User: The target is a chemotaxis signal transduction protein from Bacilli.

Target sequence: MSIEKAVVFLCGTEQYAVPVEQVVSIEKLERVTPIPHLPNYLLGFTRIRGELTPIIDFQTILYNRPTNTPTSKIIVLKTELINYGLVVADAKEIIDFEEGVLKQMGLVNYEKTKYFTAVANLEDRMISCIDPNILVHSLDGIREIIEYLHEMNQQENQTN

Starting minibinder: KIFIIIFKDDDGKIVKKITVKGFKDVVKEAIKYLKGKDKKRVKVFKELLKDVDDNDTLEELLDKLFEKVQNKGFSPALFFYNIDIIEINQ

A model of the two together, with the target as the first chain:
Amino acid sequence: MSIEKAVVFLCGTEQYAVPVEQVVSIEKLERVTPIPHLPNYLLGFTRIRGELTPIIDFQTILYNRPTNTPTSKIIVLKTELINYGLVVADAKEIIDFEEGVLKQMGLVNYEKTKYFTAVANLEDRMISCIDPNILVHSLDGIREIIEYLHEMNQQENQTN
Amino acid sequence: KIFIIIFKDDDGKIVKKITVKGFKDVVKEAIKYLKGKDKKRVKVFKELLKDVDDNDTLEELLDKLFEKVQNKGFSPALFFYNIDIIEINQ
Repeated sequence: MSIEKAVVFLCGTEQYAVPVEQVVSIEKLERVTPIPHLPNYLLGFTRIRGELTPIIDFQTILYNRPTNTPTSKIIVLKTELINYGLVVADAKEIIDFEEGVLKQMGLVNYEKTKYFTAVANLEDRMISCIDPNILVHSLDGIREIIEYLHEMNQQENQTN
Repeated sequence: KIFIIIFKDDDGKIVKKITVKGFKDVVKEAIKYLKGKDKKRVKVFKELLKDVDDNDTLEELLDKLFEKVQNKGFSPALFFYNIDIIEINQ
């Protein structure tokens, strides 16, 4: 694995990272309204730089515990499937992973951990690296969220 | 069911390879390897050992492991690196 620049963030007490090249922005978590009948990891939709963006709670994905803090951040990610906001506890660090610190994941193709691509083993901490494309593709109910997003965009276009 | 457990070092080089019958022995060998090396994973694998069923599928075993890791608030990625489990199909 080549050297990779990444945004490091917290969820719970553990550290995670995403490739900086997929980060569009880091925003404050603004109030959003849950949408009935959509998955519980979806906090709602908000406009970020003019784009209606689904806001996904990483703590719910990992630990089945909804985020309940106004100090949370949204990491806005661009992916092949959709752009989405990932809610995290804090996101203050950008790190360059040198070759040799990123460790191979196991060979077991387990769907619930598939989006972890590597572990960075640093002297004082371990960071779990995530592929945002694999993450969003792996979410139960993501198709329904995409359909809802398309319906909302079509309603907006109809008023034009 | 026959499993091969492969333990790798930080460079991905195979350090130990063990063939066992059944998931209880998979978990026991993981504990034995990690003892003295990784207290966090040993603790989780010891709890898993109480819950493992040799009639489980590999996915069912991994679901049990994932739930125990989730309940402790640990990163799931930390429990799979450097250990590979290969099921031998008949």

Reply: All structures here, and all verdicts on whether binding rises, falls or holds, are computed rather than measured.

User: Is the F66P, A77M, D84E variant a tighter or looser binder than the starting sequence?

Reply: Far looser, by prediction. Originally, binder Phe66 rests against target Tyr110, Lys112 and Thr113, Ala77 against target Met105 and Phe116, and Asp84 hydrogen-bonds to the target's Leu107 backbone. The variant has no reliable bound structure. Proline may disrupt helix 3, but no mutation is isolated.

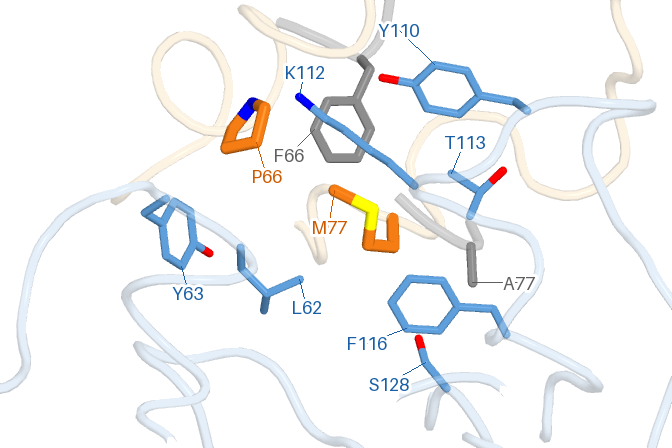
A77M and F66P near target Tyr110 and Phe116, with old side chains gray, new ones orange and target residues blue. Only one of the repeated predictions is pictured each time, with dashes for its possible hydrogen bonds; the text goes by what most predictions agree on, which may be fewer bonds.

User: Is binding enhanced by Q70P?

Reply: No, predicted binding is greatly diminished. Binder Gln70 touches target Leu62 and hydrogen-bonds to its backbone. Proline cannot donate that bond and may kink helix 3, which could explain why the variant cannot be confidently placed.

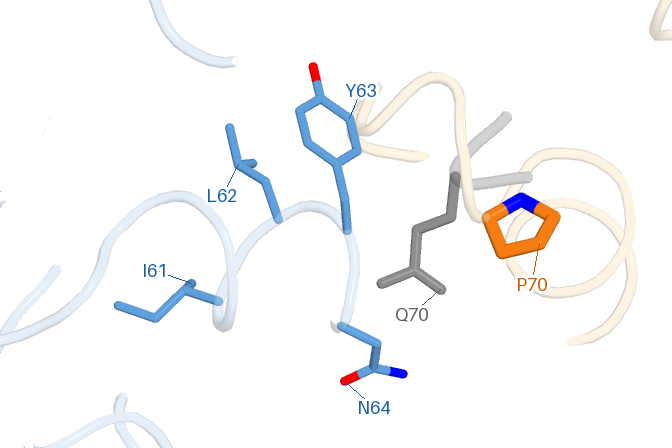
Q70P overlaid on the parent's pose, near target Leu62 and Tyr63.

User: How do S75K and F80Y affect the bound state?

Reply: The modelled bound state is strongly destabilised. Binder Ser75 fits against target Glu14 and Tyr16 and hydrogen-bonds to Ser128, while binder Phe80 lies against target Tyr110 and Thr113. Either larger replacement might crowd its site, but the new contacts are uncertain.

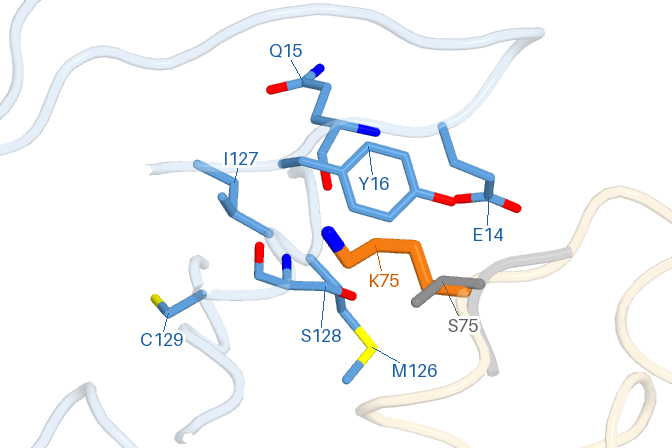
S75K overlaid on the parent's pose, near target Glu14, Tyr16 and Ser128.

User: How would you describe the impact of A77L with F80N?

Reply: Negative, the prediction suggests. In helix 4, leucine adds bulk where alanine meets target Met105 and Phe116, and asparagine removes the ring facing target Tyr110. No dependable pose emerges, and either mutation could be responsible.

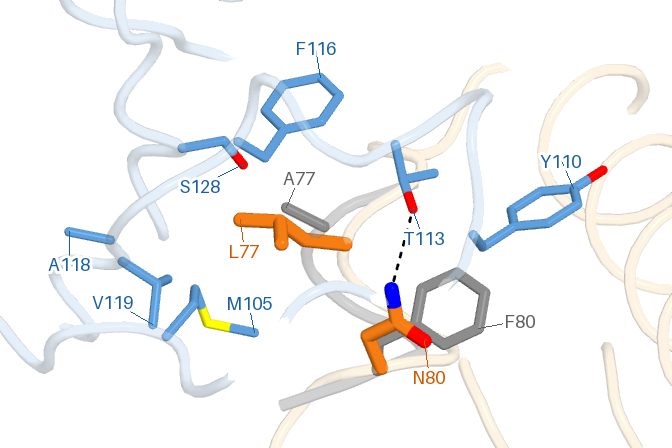
A77L and F80N near target Met105, Tyr110 and Phe116.

User: Does I85F favour or disfavour binding?

Reply: Neither, as computed. This strand 3 position makes no lasting target contact with either side chain. Binder Phe80 loses its backbone bond to target Gly106 and its contact with Tyr110, apparently at little cost. The parent sequence stays.

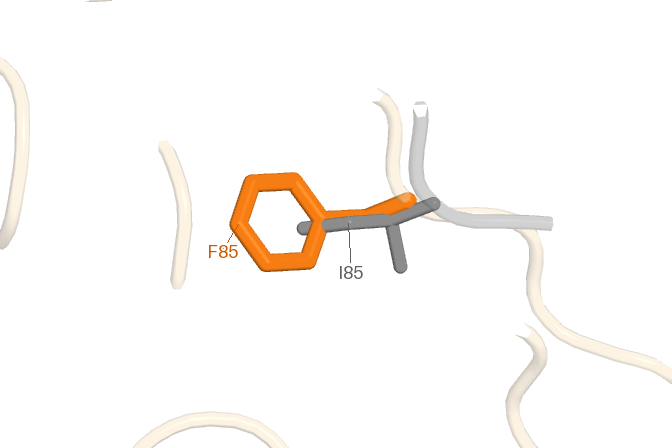
I85F with the parent overlaid on the new pose, and no target residue close enough to draw.

User: Does D84E alone help or hurt?

Reply: Neither; predicted binding is about the same, so it is not kept. Asp84, in strand 3, contacts target Gly106 and bonds to the Leu107 backbone, whereas glutamate only grazes Gly106. That bond seems dispensable, and the first variant's loss probably comes from F66P, A77M or both.

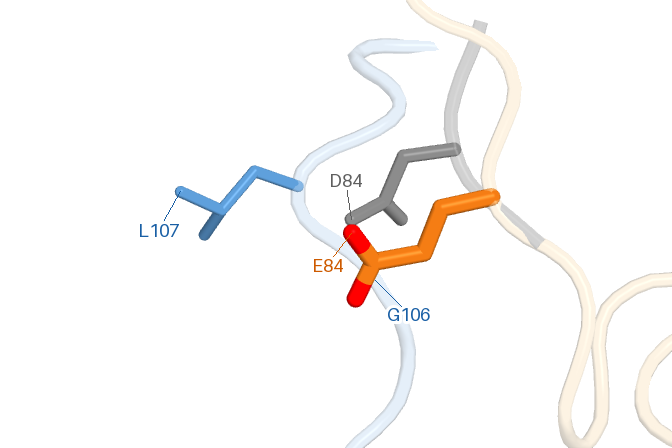
D84E beside target Gly106 and Leu107.

User: Is the K8Q, D63Q, D84L variant tighter or looser than the parent sequence?

Reply: It is predicted to be much looser, with no trustworthy pose. Binder Lys8 only brushes target Gln104, but Asp63, in helix 3, hydrogen-bonds to target Tyr110 and forms a salt bridge with Lys112. Removing that negative charge is a plausible cause, though the other mutations may contribute.

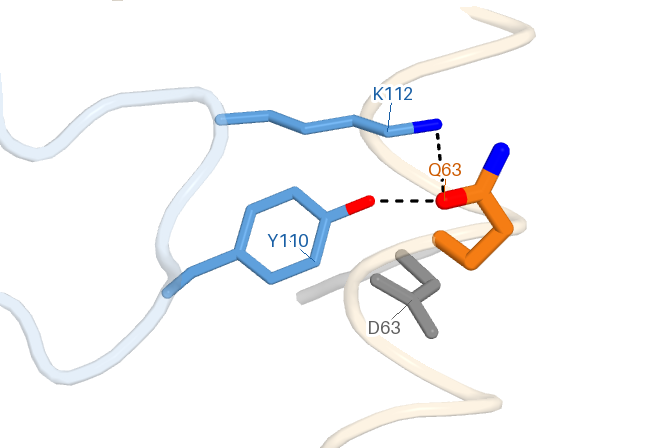
D63Q beside target Tyr110 and Lys112.

User: Does D84G enhance binding?

Reply: Yes, predicted binding is enhanced, and this becomes the parent sequence. Glycine gives up aspartate's contacts and merely skims target Leu107 and Val108. Binder Lys8 now reaches Leu107, and binder Phe80 reaches Val108 while losing its backbone bond to target Gly106. Removing the side chain may let neighbours settle against this target loop.

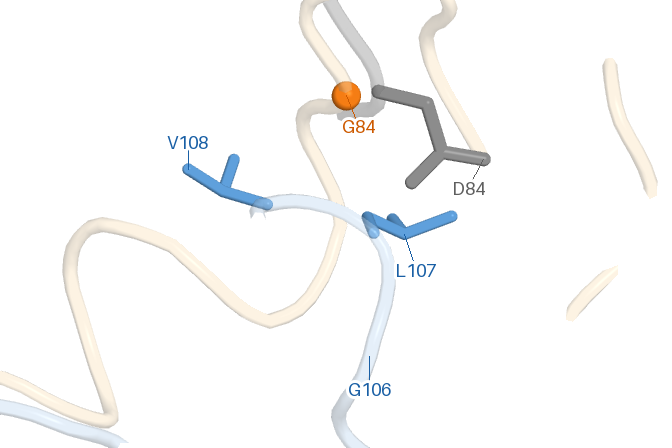
D84G near target Gly106, Leu107 and Val108.

User: What does S75N do to the bound state?

Reply: It is destabilised in the model. In this binder loop, asparagine keeps serine's contacts with target Glu14, Tyr16 and Ser128. However, binder Gly73 loses its backbone bond to target Tyr63, and binder Tyr81 leaves target Val119 and Met126. The extra bulk may displace nearby residues.

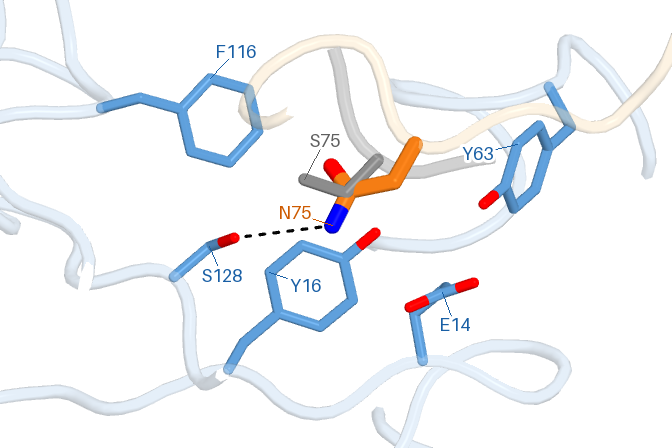
S75N among target Glu14, Tyr16 and Ser128.

User: What is the impact of I4V, D10N and N82H together?

Reply: Positive, by prediction, and all enter the parent sequence. Binder loop residue 10 switches its backbone hydrogen bond from target Lys103 to Asn121 and now rests on Met126. Binder residue 82 grazes Met126 instead of Leu107, while residue 4 still lacks steady contact. Binder Asp11, Gln70 and Ser75 gain hydrogen bonds to target Asn121, the Ile61 backbone and Tyr16, respectively, although some contacts disappear elsewhere. No single mutation can be credited.

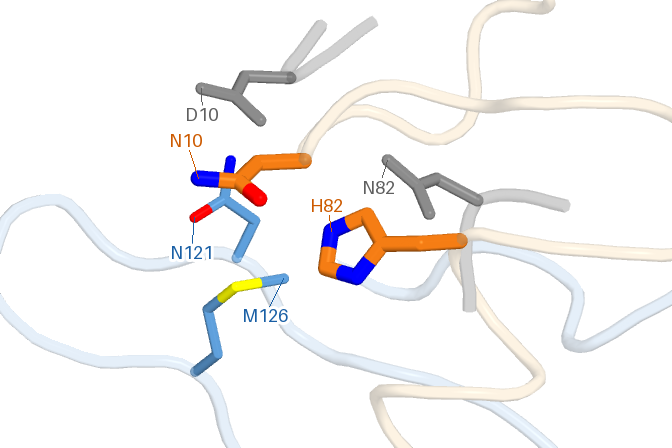
D10N and N82H near target Asn121 and Met126, with the parent overlaid on the new pose.

User: Does I6L with S75L help or hurt?

Reply: It hurts predicted binding badly. Binder Leu6 gains contact with target Leu107. Binder Leu75 still touches target Glu14 and Tyr16 but loses serine's hydrogen bond to Tyr16, and binder Pro76 leaves target Leu62. This fits a need for something small and polar at 75, though I6L may share the blame.

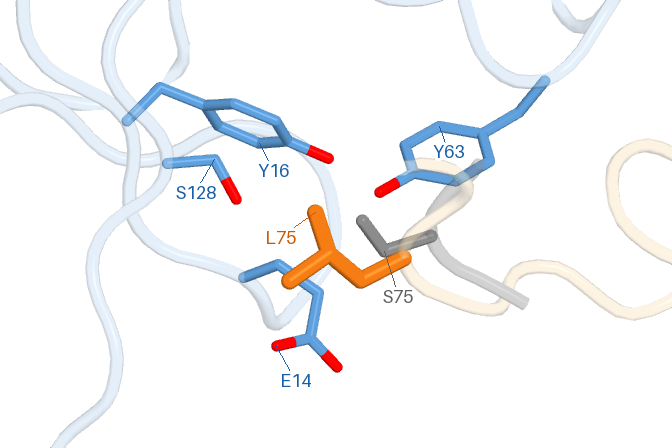
S75L near target Glu14, Tyr16 and Tyr63.

User: Is the Y81F variant tighter or looser?

Reply: Neither; computed affinity roughly matches the parent sequence, which keeps Tyr81. Both rings reach from helix 4 to target Lys103, Met105, Val119 and Met126, suggesting that the hydroxyl adds little.

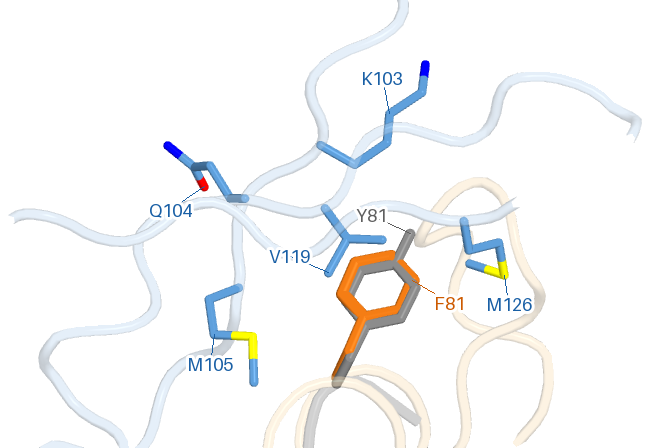
Y81F among target Lys103, Met105, Val119 and Met126.

User: Is binding enhanced by N71K with I86E?

Reply: Yes, it is expected to be, and both are carried forward. Neither position, in helix 3 and strand 3 respectively, steadily touches the target before or after, so the contacts do not explain the gain.

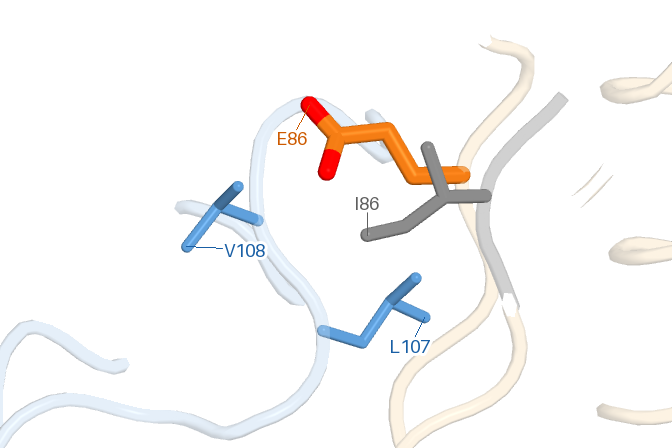
I86E with target Leu107 and Val108.

User: How do D11F and L62F affect the bound state?

Reply: They are predicted to destabilise it. Binder Phe11 touches target Asn121 without aspartate's hydrogen bond, while binder Phe62 keeps leucine's contacts with target Leu107 and Tyr110. Binder Ile6, Lys8 and Tyr81 lose interactions with target Gly106, so either ring may disturb the fit along that loop.

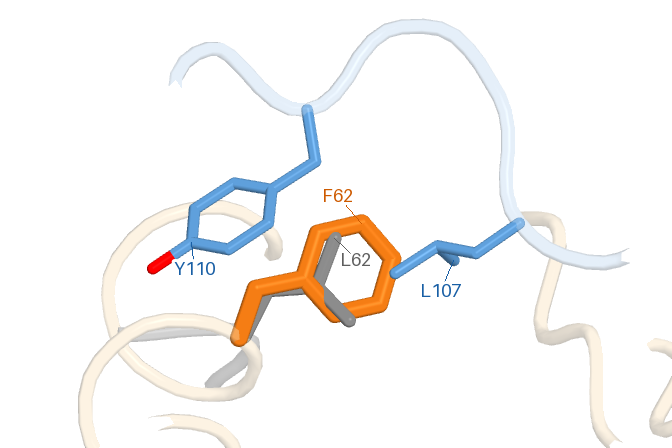
L62F beside target Leu107 and Tyr110.

User: How would you describe the impact of F66A?

Reply: Strongly negative, as modelled. Alanine still touches target Tyr110 but no longer reaches Lys112 or Thr113. Binder Ile6 also leaves target Gly106, and binder Lys8 loses its bonds to the target's Gln104 and Met105 backbone. The large ring probably helps seat the whole binder.

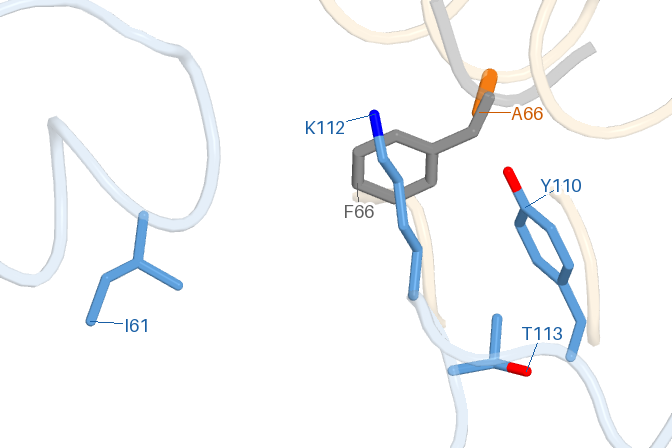
F66A near target Tyr110, Lys112 and Thr113.

User: Does D63I help or hurt?

Reply: It hurts greatly in the prediction. Isoleucine only brushes target Tyr110, losing the hydrogen bonds there and the salt bridge to Lys112. The binder shifts, and new contacts, including its Arg41 pairing with target Glu14, apparently cannot compensate. Aspartate's charge and hydrogen bonding likely help anchor helix 3.

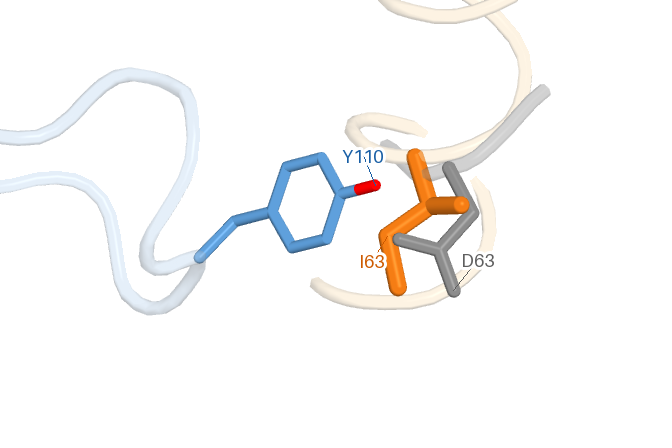
D63I beside target Tyr110, with the parent overlaid on the new pose.

User: Which design is best overall?

Reply: The one carrying I4V, D10N, N71K, N82H, D84G and I86E, which is predicted to bind far better than the start, with a confidently modelled interface.

Its sequence: KIFVIIFKDNDGKIVKKITVKGFKDVVKEAIKYLKGKDKKRVKVFKELLKDVDDNDTLEELLDKLFEKVQKKGFSPALFFYHIGIEEINQ

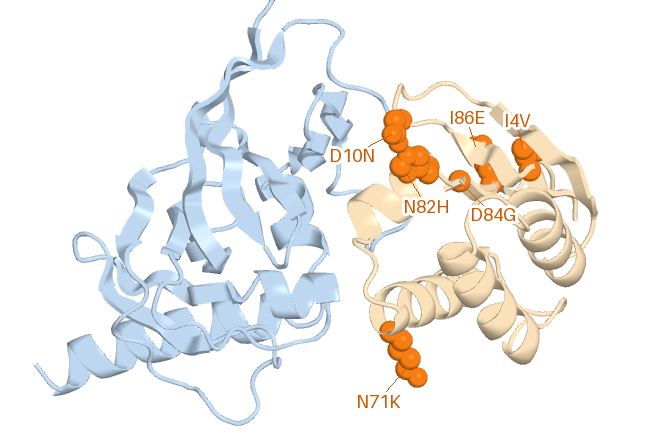
The final complex, with the target pale blue, the binder pale orange and mutated side chains as orange spheres.

User: What does this target want from a binder?

Reply: On binder helix 3, the predictions favour acidic Asp63 and aromatic Phe66 against target Tyr110 and Lys112, with binder Leu62 alongside and Gln70 donating a hydrogen bond to the target's Leu62 backbone. Small, polar Ser75 suits the site at target Glu14 and Tyr16.

Helix 4 supplies hydrophobic packing: Pro76 on target Leu62, Ala77 on Phe116, Phe80 on Leu107 and Thr113, and Leu78 plus an aromatic ring at 81 on Val119 and Met126. Binder Lys8, Phe80 and Tyr81 hydrogen-bond to the target backbone from Gln104 to Leu107, with glycine favoured nearby at binder position 84. Binder Asn10 and Asp11 bond to target Asn121.

The predictions disfavour proline in helix 3, extra bulk at 75, shrinking Phe66 and removing the acid at 63. Combined mutations also warn, less specifically, against enlarging Ala77, replacing Phe80 or placing rings at binder positions 11 and 62.